Recognition of a bacterial cytochrome c by a helical minibinder

The target was a cytochrome c from a gammaproteobacterium, possibly a single domain of the protein. Its site was mostly helical and mixed nonpolar side chains with exposed glycines and basic residues.

Target sequence: MADAKGDIAYRQGAFKVVGGHMSSMVAIMRGQVRQENFAMHAQGMADIAKVIPSVFPEGSGEGKTEALAKIWTDKAGFEKRVNDFTSAAEGLAAAASGGDMSQIGPAFRKLGGSCKGCQDNYREEH

Starting binder, 89 residues: SAFREIMAEDQSPAVLTVLAIALGIAATVKHNPKMSREEKLALVREAFEAWRTSDPKSKENKRLLYAAVVEILEEEVPPDVLQEVEGEQ

The predicted pose of the binder on its target:
């Protein structure tokens, strides 16, 4: 598996992008600063979510954690969690770009919940 | 540097998730002021469940969640919700 380390490194970078957008959006909402940038971060989340389904190729698991094994042994369940994340990110981006303040709260809550579903697959690695 | 100090408040993925849920709840309540008490309590239970299953040992995250919930409800956390968080559910 000549590129297994590369695939793992890419996946880690992709999740750092997810974390960065999430962290900035949280800071914007907590501090009520830079609100004009929220939509860009929401769209960035939707954009990075498009690659997330592809960053778990066969053979790129570490084999040490039950959560990582679950990604490959329960592909249907994992695909659903990724689809929930992608859908939540797109919903937030739409609400933010349209200026619909009544939808931003529900969409952001839904994004947080979808992140928790994915994190439950990785929490046991730590 | 000032930039690194801002980033020094980095939160773990589990904390960011709980904060995103709590902040989303606060924004939801802010833009729906006629929400019933039962609807508000359902959102609070969702937030505590997320915290309980993410990183229950982080006292700072629990404190941040409590602060957000109290701000939303303008009242203390209901005793039954508190028991779910601390007793073990």
């Amino acid at each position: 598996m000549a590129d297994a380390k590369g695939d793992i490194a890419y996946r880690q970078g992709a999740f750092k992008v997810v974390g960065g957008h999430m962290s900035s959006m949280v800071a914007i909402m907590r501090g009520q600063v830079r609100q004009e940038n929220f939509a860009m971060h929401a769209q960035g989340m939707a954009d990075i979510a498009k690659v997330i389904p592809s960053v778990f190729p066969e053979g790129s698991g570490e084999g040490k954690t039950e959560a990582l094994a679950k990604i490959w042994t329960d592909k249907a369940g994992f695909e659903k969690r990724v689809n929930d994340f992608t859908s939540a990110a797109e919903g937030l981006a739409a609400a933010a770009s349209g200026g619909d303040m009544s939808q931003i709260g529900p969409a952001f809550r839904k994004l947080g919940g979808s992140c928790k579903g994915c994190q439950d697959n990785y929490r046991e690695e730590h | 540097s000032a930039f690194r100090e801002i980033m020094a408040e980095d939160q773990s993925p589990a904390v960011l998730t709980v904060l995103a849920i709590a902040l989303g709840i606060a924004a939801t309540v802010k833009h729906n002021p006629k929400m019933s008490r039962e609807e508000k309590l359902a959102l609070v239970r969702e937030a505590f469940e997320a915290w309980r299953t993410s990183d229950p040992k982080s006292k700072e995250n629990k404190r941040l969640l409590y602060a957000a919930v109290v701000e939303i409800l303008e009242e203390e956390v209901p005793p039954d919700v508190l028991q779910e968080v601390e007793g073990e559910q």

The binder's second helix lay across two stretches of the target, one bearing Met22, Ser23, Val26, Met29 and Arg30, the other running from Met101 to Gln119. Its third helix also reached the latter stretch. All structures and outcomes here were predicted by computer, and none was measured. Each variant was made from the best binder so far, called the parent, and was compared with it.

1. The first variant had glutamine in place of Glu46, a third-helix residue that had rested against target Arg109 and formed a salt bridge with it. The predicted effect was a much looser hold on the target. No reliable pose emerged. Glutamine keeps the size of glutamate but lacks its charge, so the charge pairing was probably important. The parent was kept.

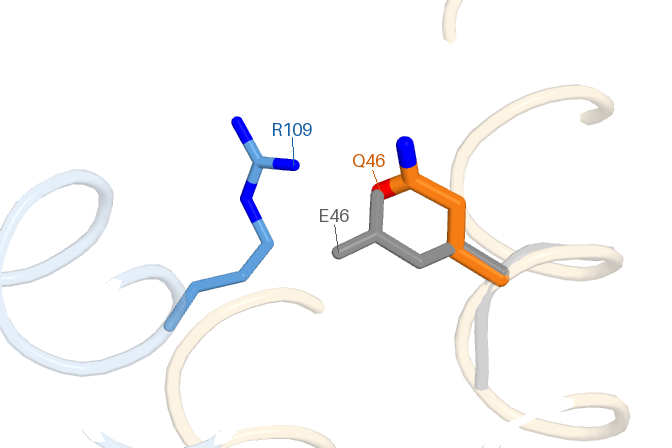
Glutamine in place of Glu46 near target Arg109, overlaid on the parent's pose, with the old side chain gray, the new one orange and target residues blue. Dashes in these pictures mark polar contacts in a single prediction; the description keeps to bonds found in a majority of the models.

2. Serine went in place of Pro13, which had grazed target Gln119, and aspartate in place of Leu23, which had nestled among target Val26, Met29, Arg30 and Phe108. This variant was predicted to bind far worse and was discarded. Its placement was uncertain. A charge in that largely nonpolar patch was the likelier cause, although the two mutations were not separated.

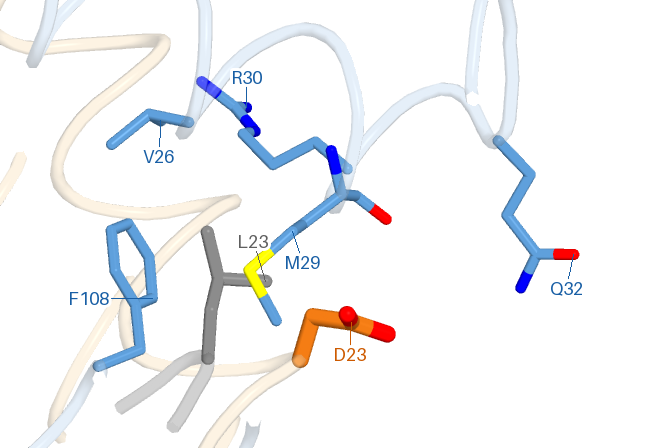
Aspartate in place of Leu23, overlaid on the parent's pose, with target Val26, Met29, Arg30 and Phe108.

3. Three second-helix positions changed together: valine in place of Leu19, phenylalanine in place of Ala20 and methionine in place of Thr28. The old residues had touched, respectively, target Val26, target Met22 and Phe108, and target Pro106. In the model, the mutations left the binder much worse at binding, and they were dropped. No dependable pose was found. A ring may have been too bulky for the space alanine had filled.

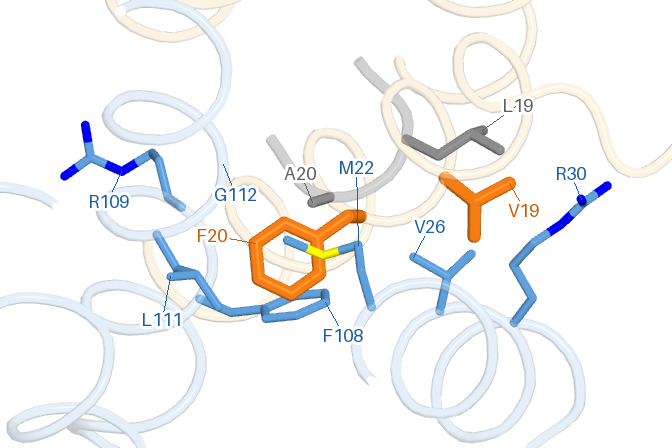
Phenylalanine in place of Ala20 and valine in place of Leu19, overlaid on the parent's pose, with target Met22, Val26 and Phe108.

4. Next came alanine in place of Leu19, asparagine in place of Leu23 and aspartate in place of Glu46. The leucines had covered the patch around target Val26, and the glutamate had paired with target Arg109. The computed verdict was much weaker binding, so the parent stayed. The model could not settle on a pose. Lost nonpolar surface and an acid with shorter reach could both have contributed.

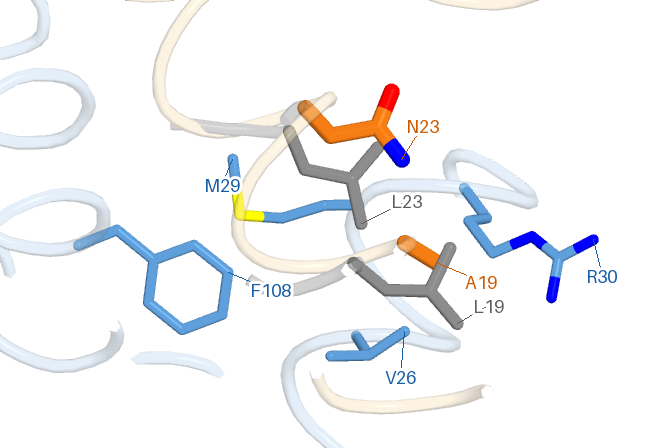
Asparagine in place of Leu23 and alanine in place of Leu19, overlaid on the parent's pose, with target Val26, Met29, Arg30 and Phe108.

5. This variant carried valine in place of Ile21, tyrosine in place of Ile25 and glutamine in place of Ala27. Ile21 had lain on target Gly112 and Gly113, Ile25 had met target Arg109, and Ala27 had brushed target Met29 and Gly105. Once these mutations were introduced, predicted binding weakened, and they were set aside. The pose was unreliable. Valine may have covered the glycines less well, or the larger residues may have crowded the interface.

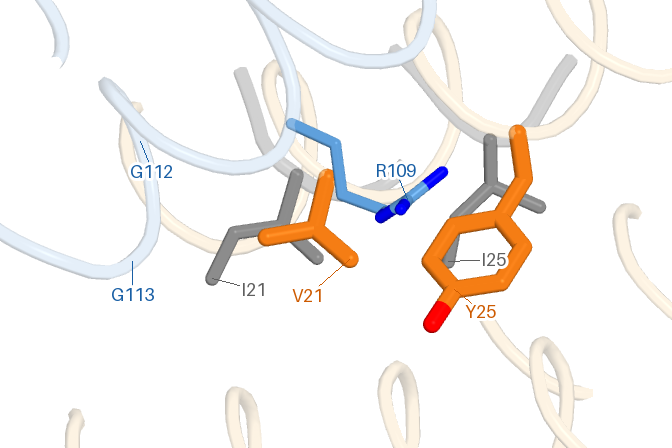
Valine in place of Ile21 and tyrosine in place of Ile25, with target Arg109, Gly112 and Gly113.

6. Phenylalanine was put in place of Leu16, methionine in place of Ile25 and tryptophan in place of Ala50. The old residues had touched target Ser23, Arg109 and Lys116, respectively. The modelled interaction benefited greatly, and the variant became the parent. Phe16 reached target Met22 as well as Ser23, Met25 stayed on target Arg109, and Trp50 spanned target Gly113 and Lys116. The binder's first helix joined in, with Phe3 on target Val26 and Arg30 and Met7 on Val26, while a few contacts lapsed, including binder Thr53's hydrogen bond to target Lys116. A broad ring plausibly suited the exposed glycine and the lysine's aliphatic stem, but this variant could not apportion the credit.

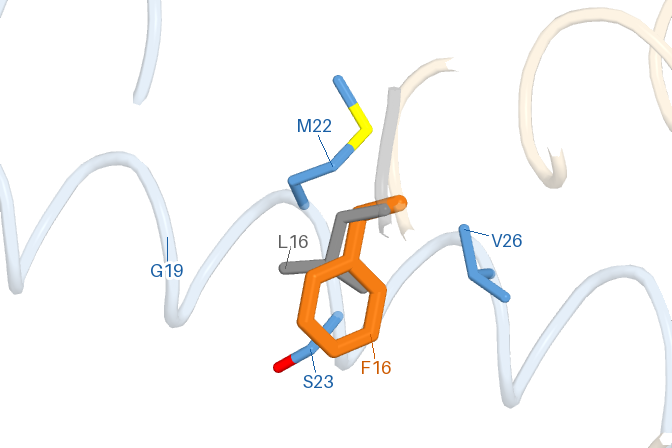
Phenylalanine in place of Leu16, with target Gly19, Met22, Ser23 and Val26.

7. The mutations were phenylalanine in place of Ala20, histidine in place of Gly24 and glutamate in place of Leu43. Ala20 had sat on target Phe108, Gly24 had skimmed target Gly105, Pro106, Phe108 and Arg109, and Leu43 had grazed that arginine. The predicted hold became far looser, and the parent was retained. No trustworthy pose remained. Rings at two closely approaching positions probably held the helices apart.

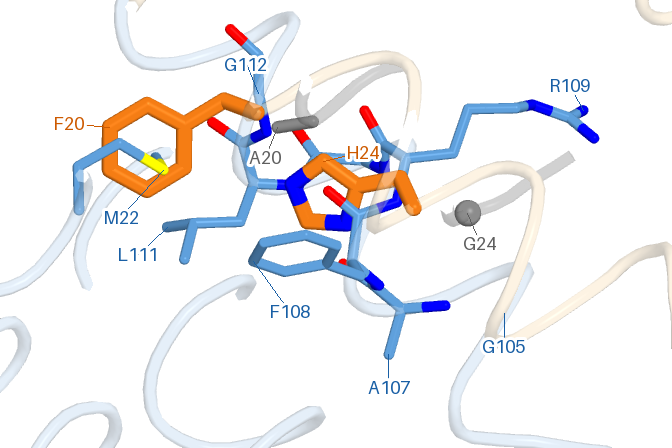
Phenylalanine in place of Ala20 and histidine in place of Gly24, overlaid on the parent's pose, with target Met22, Gly105, Phe108 and Arg109.

8. Leucine was introduced in place of Ala14, which had no steady contact, tyrosine in place of Phe16, which had rested on target Met22 and Ser23, and glycine in place of Ala27, which had brushed target Met29 and Gly105. The variant was expected to bind much worse and was dropped. It could not be placed with confidence. The added hydroxyl may have fitted poorly, or glycine may have loosened the helix.

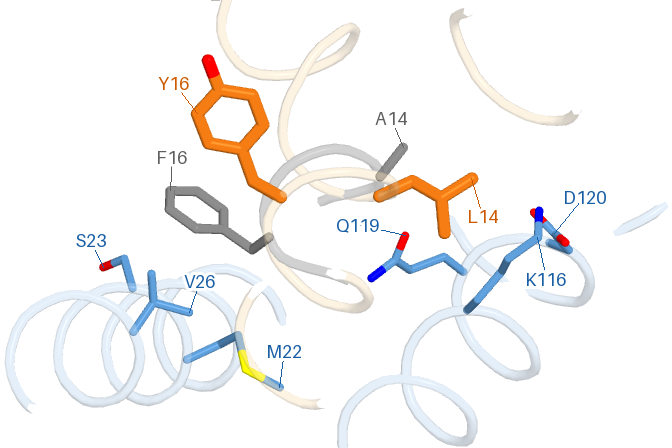
Tyrosine in place of Phe16 and leucine in place of Ala14, overlaid on the parent's pose, with target Met22, Ser23, Lys116 and Gln119.

9. Glutamine stood in place of Leu23, which had touched target Val26, Met29, Arg30 and Phe108, and valine in place of fourth-helix Ile72, which had leaned on Arg30. In the model, the pair left the binder worse at binding and was not kept. Val72 still met target Arg30, and binder Glu71 gained a salt bridge to it. Gln23, however, lost target Val26 and Phe108, and binder Met7 and Leu19 also left Val26. A polar amide apparently could not hold this nonpolar cluster together.

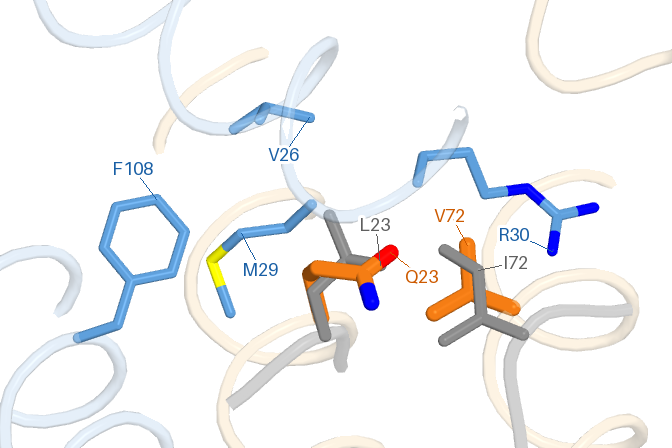
Glutamine in place of Leu23 and valine in place of Ile72, with target Val26, Met29, Arg30 and Phe108.

10. This variant had methionine in place of Phe3, tyrosine in place of Met25 and serine in place of Asn32. Phe3 had covered target Val26 and Arg30, Met25 had touched target Arg109, and Asn32, in a loop, had hydrogen-bonded to the backbone of target Ser102. The prediction was for much weaker binding, and the parent stood. No credible pose resulted. Tyr25 had now appeared in two unfavorable variants, though never alone, and may have been too bulky.

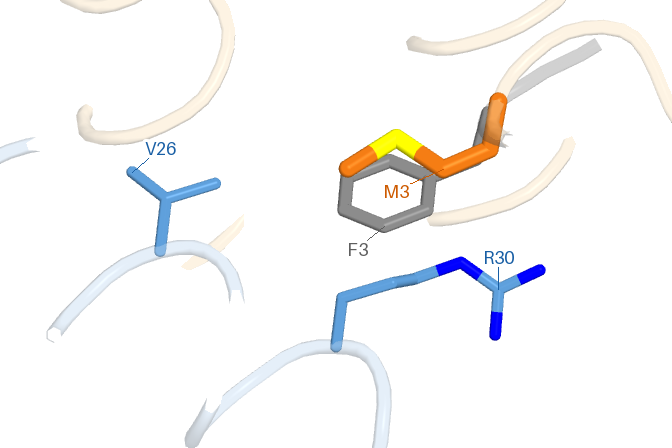
Methionine in place of Phe3, with target Val26 and Arg30.

11. A single mutation put serine in place of Thr17, which had rested against target Lys116. Once it was introduced, the design was predicted to be a tighter binder, and it became the parent. Ser17 touched target Gly112 as well as Lys116. Binder Ile21 traded target Arg109 for Gly113, and binder Glu71 paired with target Arg30. Removing a methyl group may have let the helix settle closer to the glycines.

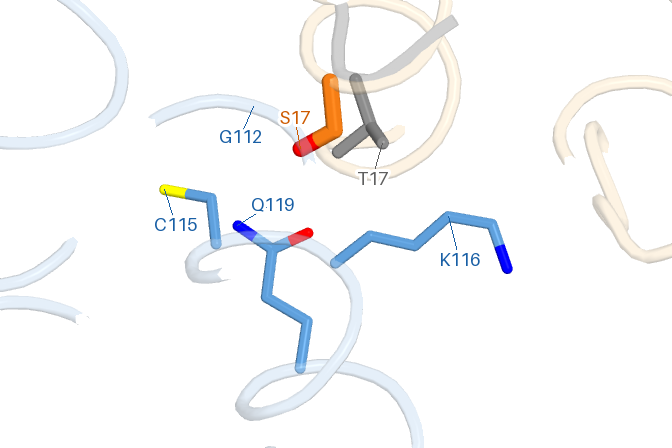
Serine in place of Thr17, with target Gly112, Cys115, Lys116 and Gln119.

12. Leucine went in place of Phe16, by then touching target Ser23, and arginine in place of Asp55, a loop residue without steady contact. The modelled interaction suffered greatly, and the variant was discarded. Leu16 touched target Met22 and Ser23, Arg55 only grazed target Asp120, and binder Ser17 hydrogen-bonded to the backbone of target Gly112. Binder Phe3 and Met7, however, lost their contacts around target Val26. That loss may have mattered, as may the charge reversal near a basic surface.

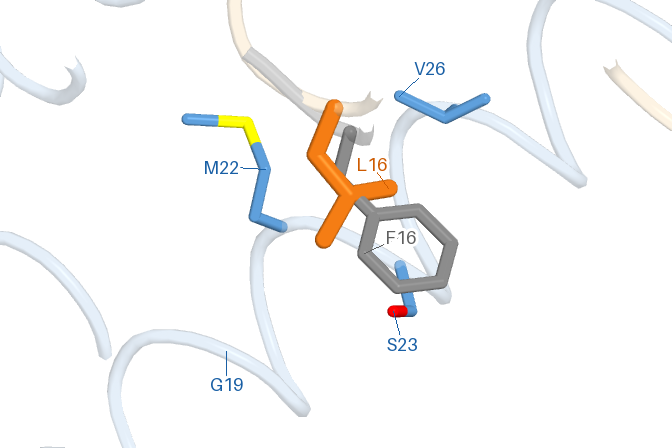
Leucine in place of Phe16, with target Gly19, Met22, Ser23 and Val26.

13. Leucine in place of Phe16, the neighbor of target Ser23, was next combined with isoleucine in place of Met25, which had touched target Arg109. The predicted hold was tighter, and this variant became the parent. Leu16 met target Met22 and Ser23, and Ile25 kept Arg109. Binder Gln11 gained a hydrogen bond to target Ser23, and Ser17 gained one to the backbone of target Gly112 while leaving Lys116. Leu16 was thus acceptable here, which cast suspicion on Arg55 in the preceding variant. Both mutations restored starting residues, pointing to Trp50 as the useful part of variant 6.

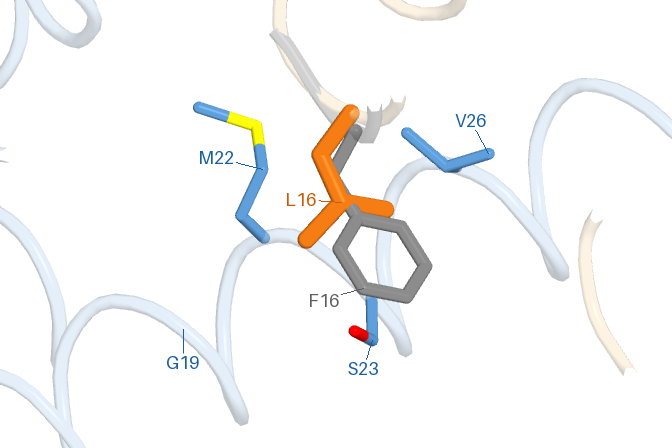
Leucine in place of Phe16, shown with target residues Gly19, Met22, Ser23 and Val26.

14. The variant combined leucine in place of Gly24, alanine in place of Glu46 and methionine in place of Glu71. The glycine had skimmed the target between Gly105 and Arg109, and the glutamates had paired with target Arg109 and Arg30, respectively. It was predicted to bind far worse and was dropped. No convincing pose was obtained. Two salt bridges had been removed and bulk added at a close approach, and either could explain the result.

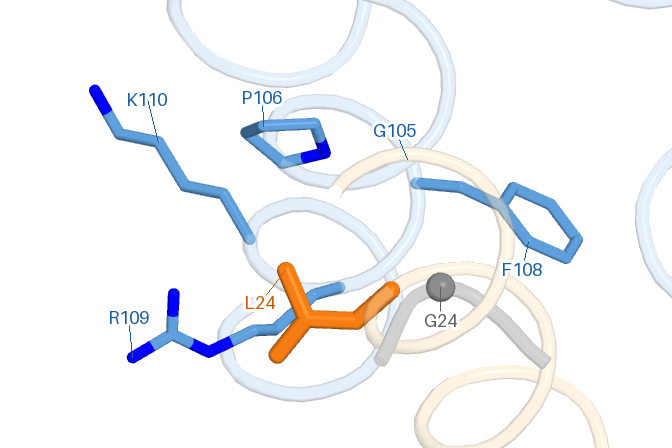
Leucine in place of Gly24, overlaid on the parent's pose, with target Gly105, Pro106, Phe108 and Arg109.

15. Histidine was put in place of Pro13, leucine in place of Ser17 and glutamine in place of Ala20. The old residues had engaged target Gln119, the Gly112 backbone and Phe108, respectively. In the model, the binder became much worse at binding, so the parent remained. The pose shifted: His13 grazed target Met22, Gln20 lay on target Phe15, and Leu17 had no steady partner. The larger side chains probably did not fit the original seat.

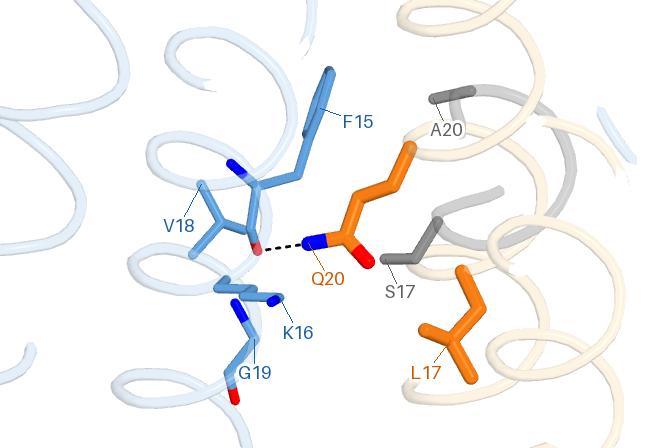
Glutamine in place of Ala20 and leucine in place of Ser17, with the parent overlaid on the variant's pose near target Phe15, Lys16, Val18 and Gly19.

16. Aspartate went in place of Asn61 and glutamine in place of Glu76, two fourth-helix residues with no steady target contact. Predicted binding was about the same, and the parent was kept. Neither new residue engaged the target, which probably explained the indifference, although contacts shifted a little at binder Ser17 and Ile21.

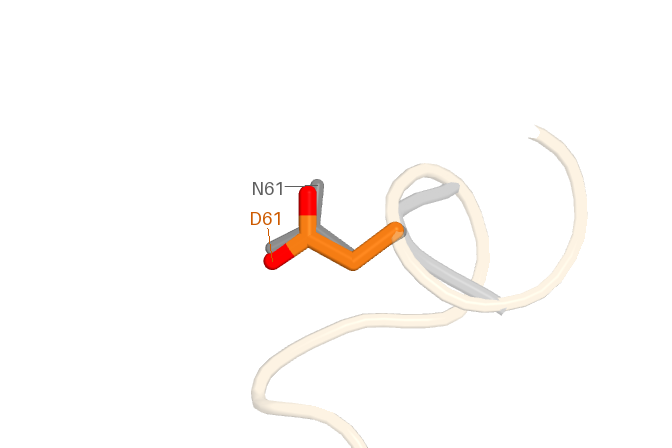
Aspartate in place of Asn61, with no target residue near enough to be drawn.

17. Arginine stood in place of Glu9, which had no steady contact, and alanine in place of Trp50, which had spanned target Gly113 and Lys116. Once both were introduced, the binder was predicted to be weaker, and they were not kept. Arg9 found no partner, and Ala50 touched only target Lys116. Binder Ser17 and Val18 gained contacts around that lysine, but the hydrogen bonds from Gln11 and Ser17 disappeared. Loss of the ring was the likelier cause, though an effect of Arg9 was not excluded.

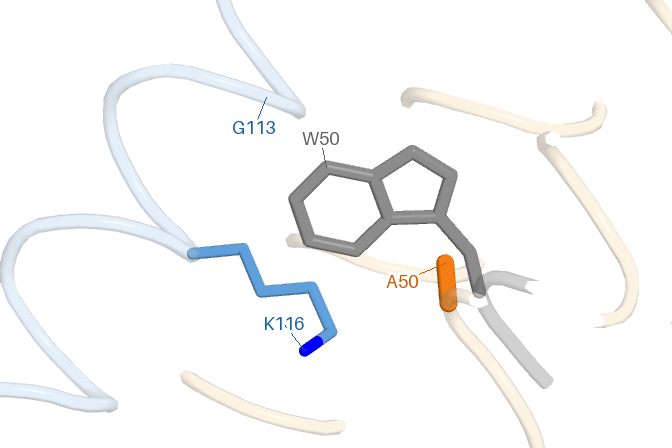
Alanine in place of Trp50, with target Gly113 and Lys116.

The best design was variant 13, which had a confidently modelled interface and was predicted to bind far better than the starting binder. It differed from the start only by serine in place of Thr17 and tryptophan in place of Ala50.

Final binder: SAFREIMAEDQSPAVLSVLAIALGIAATVKHNPKMSREEKLALVREAFEWWRTSDPKSKENKRLLYAAVVEILEEEVPPDVLQEVEGEQ

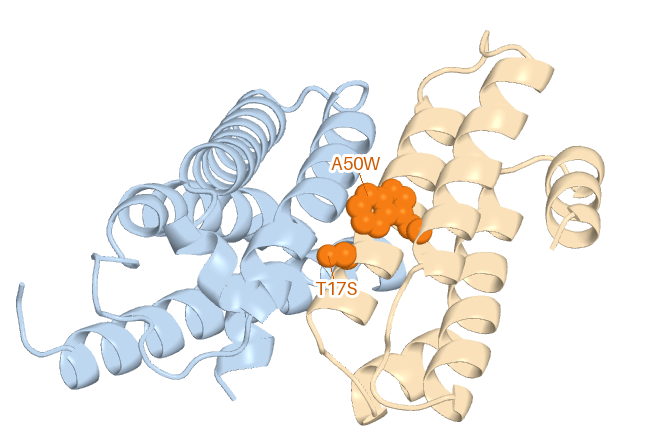
The final complex, with the target pale blue, the binder pale orange and the side chains that differ from the start as orange spheres.

For this target, the predictions favored a close-fitting second helix with nonpolar side chains where there was room. Binder Leu19 and Leu23, supported by Phe3 and Met7, covered the patch around target Val26, while Leu16, Ile21 and Ile25 lined the rest of the contact. Small residues were preferred at the closest approaches: serine at binder position 17, alanine at 20 and glycine at 24. Tryptophan at 50 was favored over target Gly113 and Lys116. Acidic residues met the target's arginines, with Glu46 on Arg109 and Glu71 and Glu75 on Arg30.

The predictions argued against removing the charge at binder position 46, placing polar residues at 23, adding bulk at 20 or 24, and using tyrosine at 25 or arginine at 55. Only Ser17 and Glu46 were tested by single mutations, so the other preferences remained inferences from contacts and combined changes.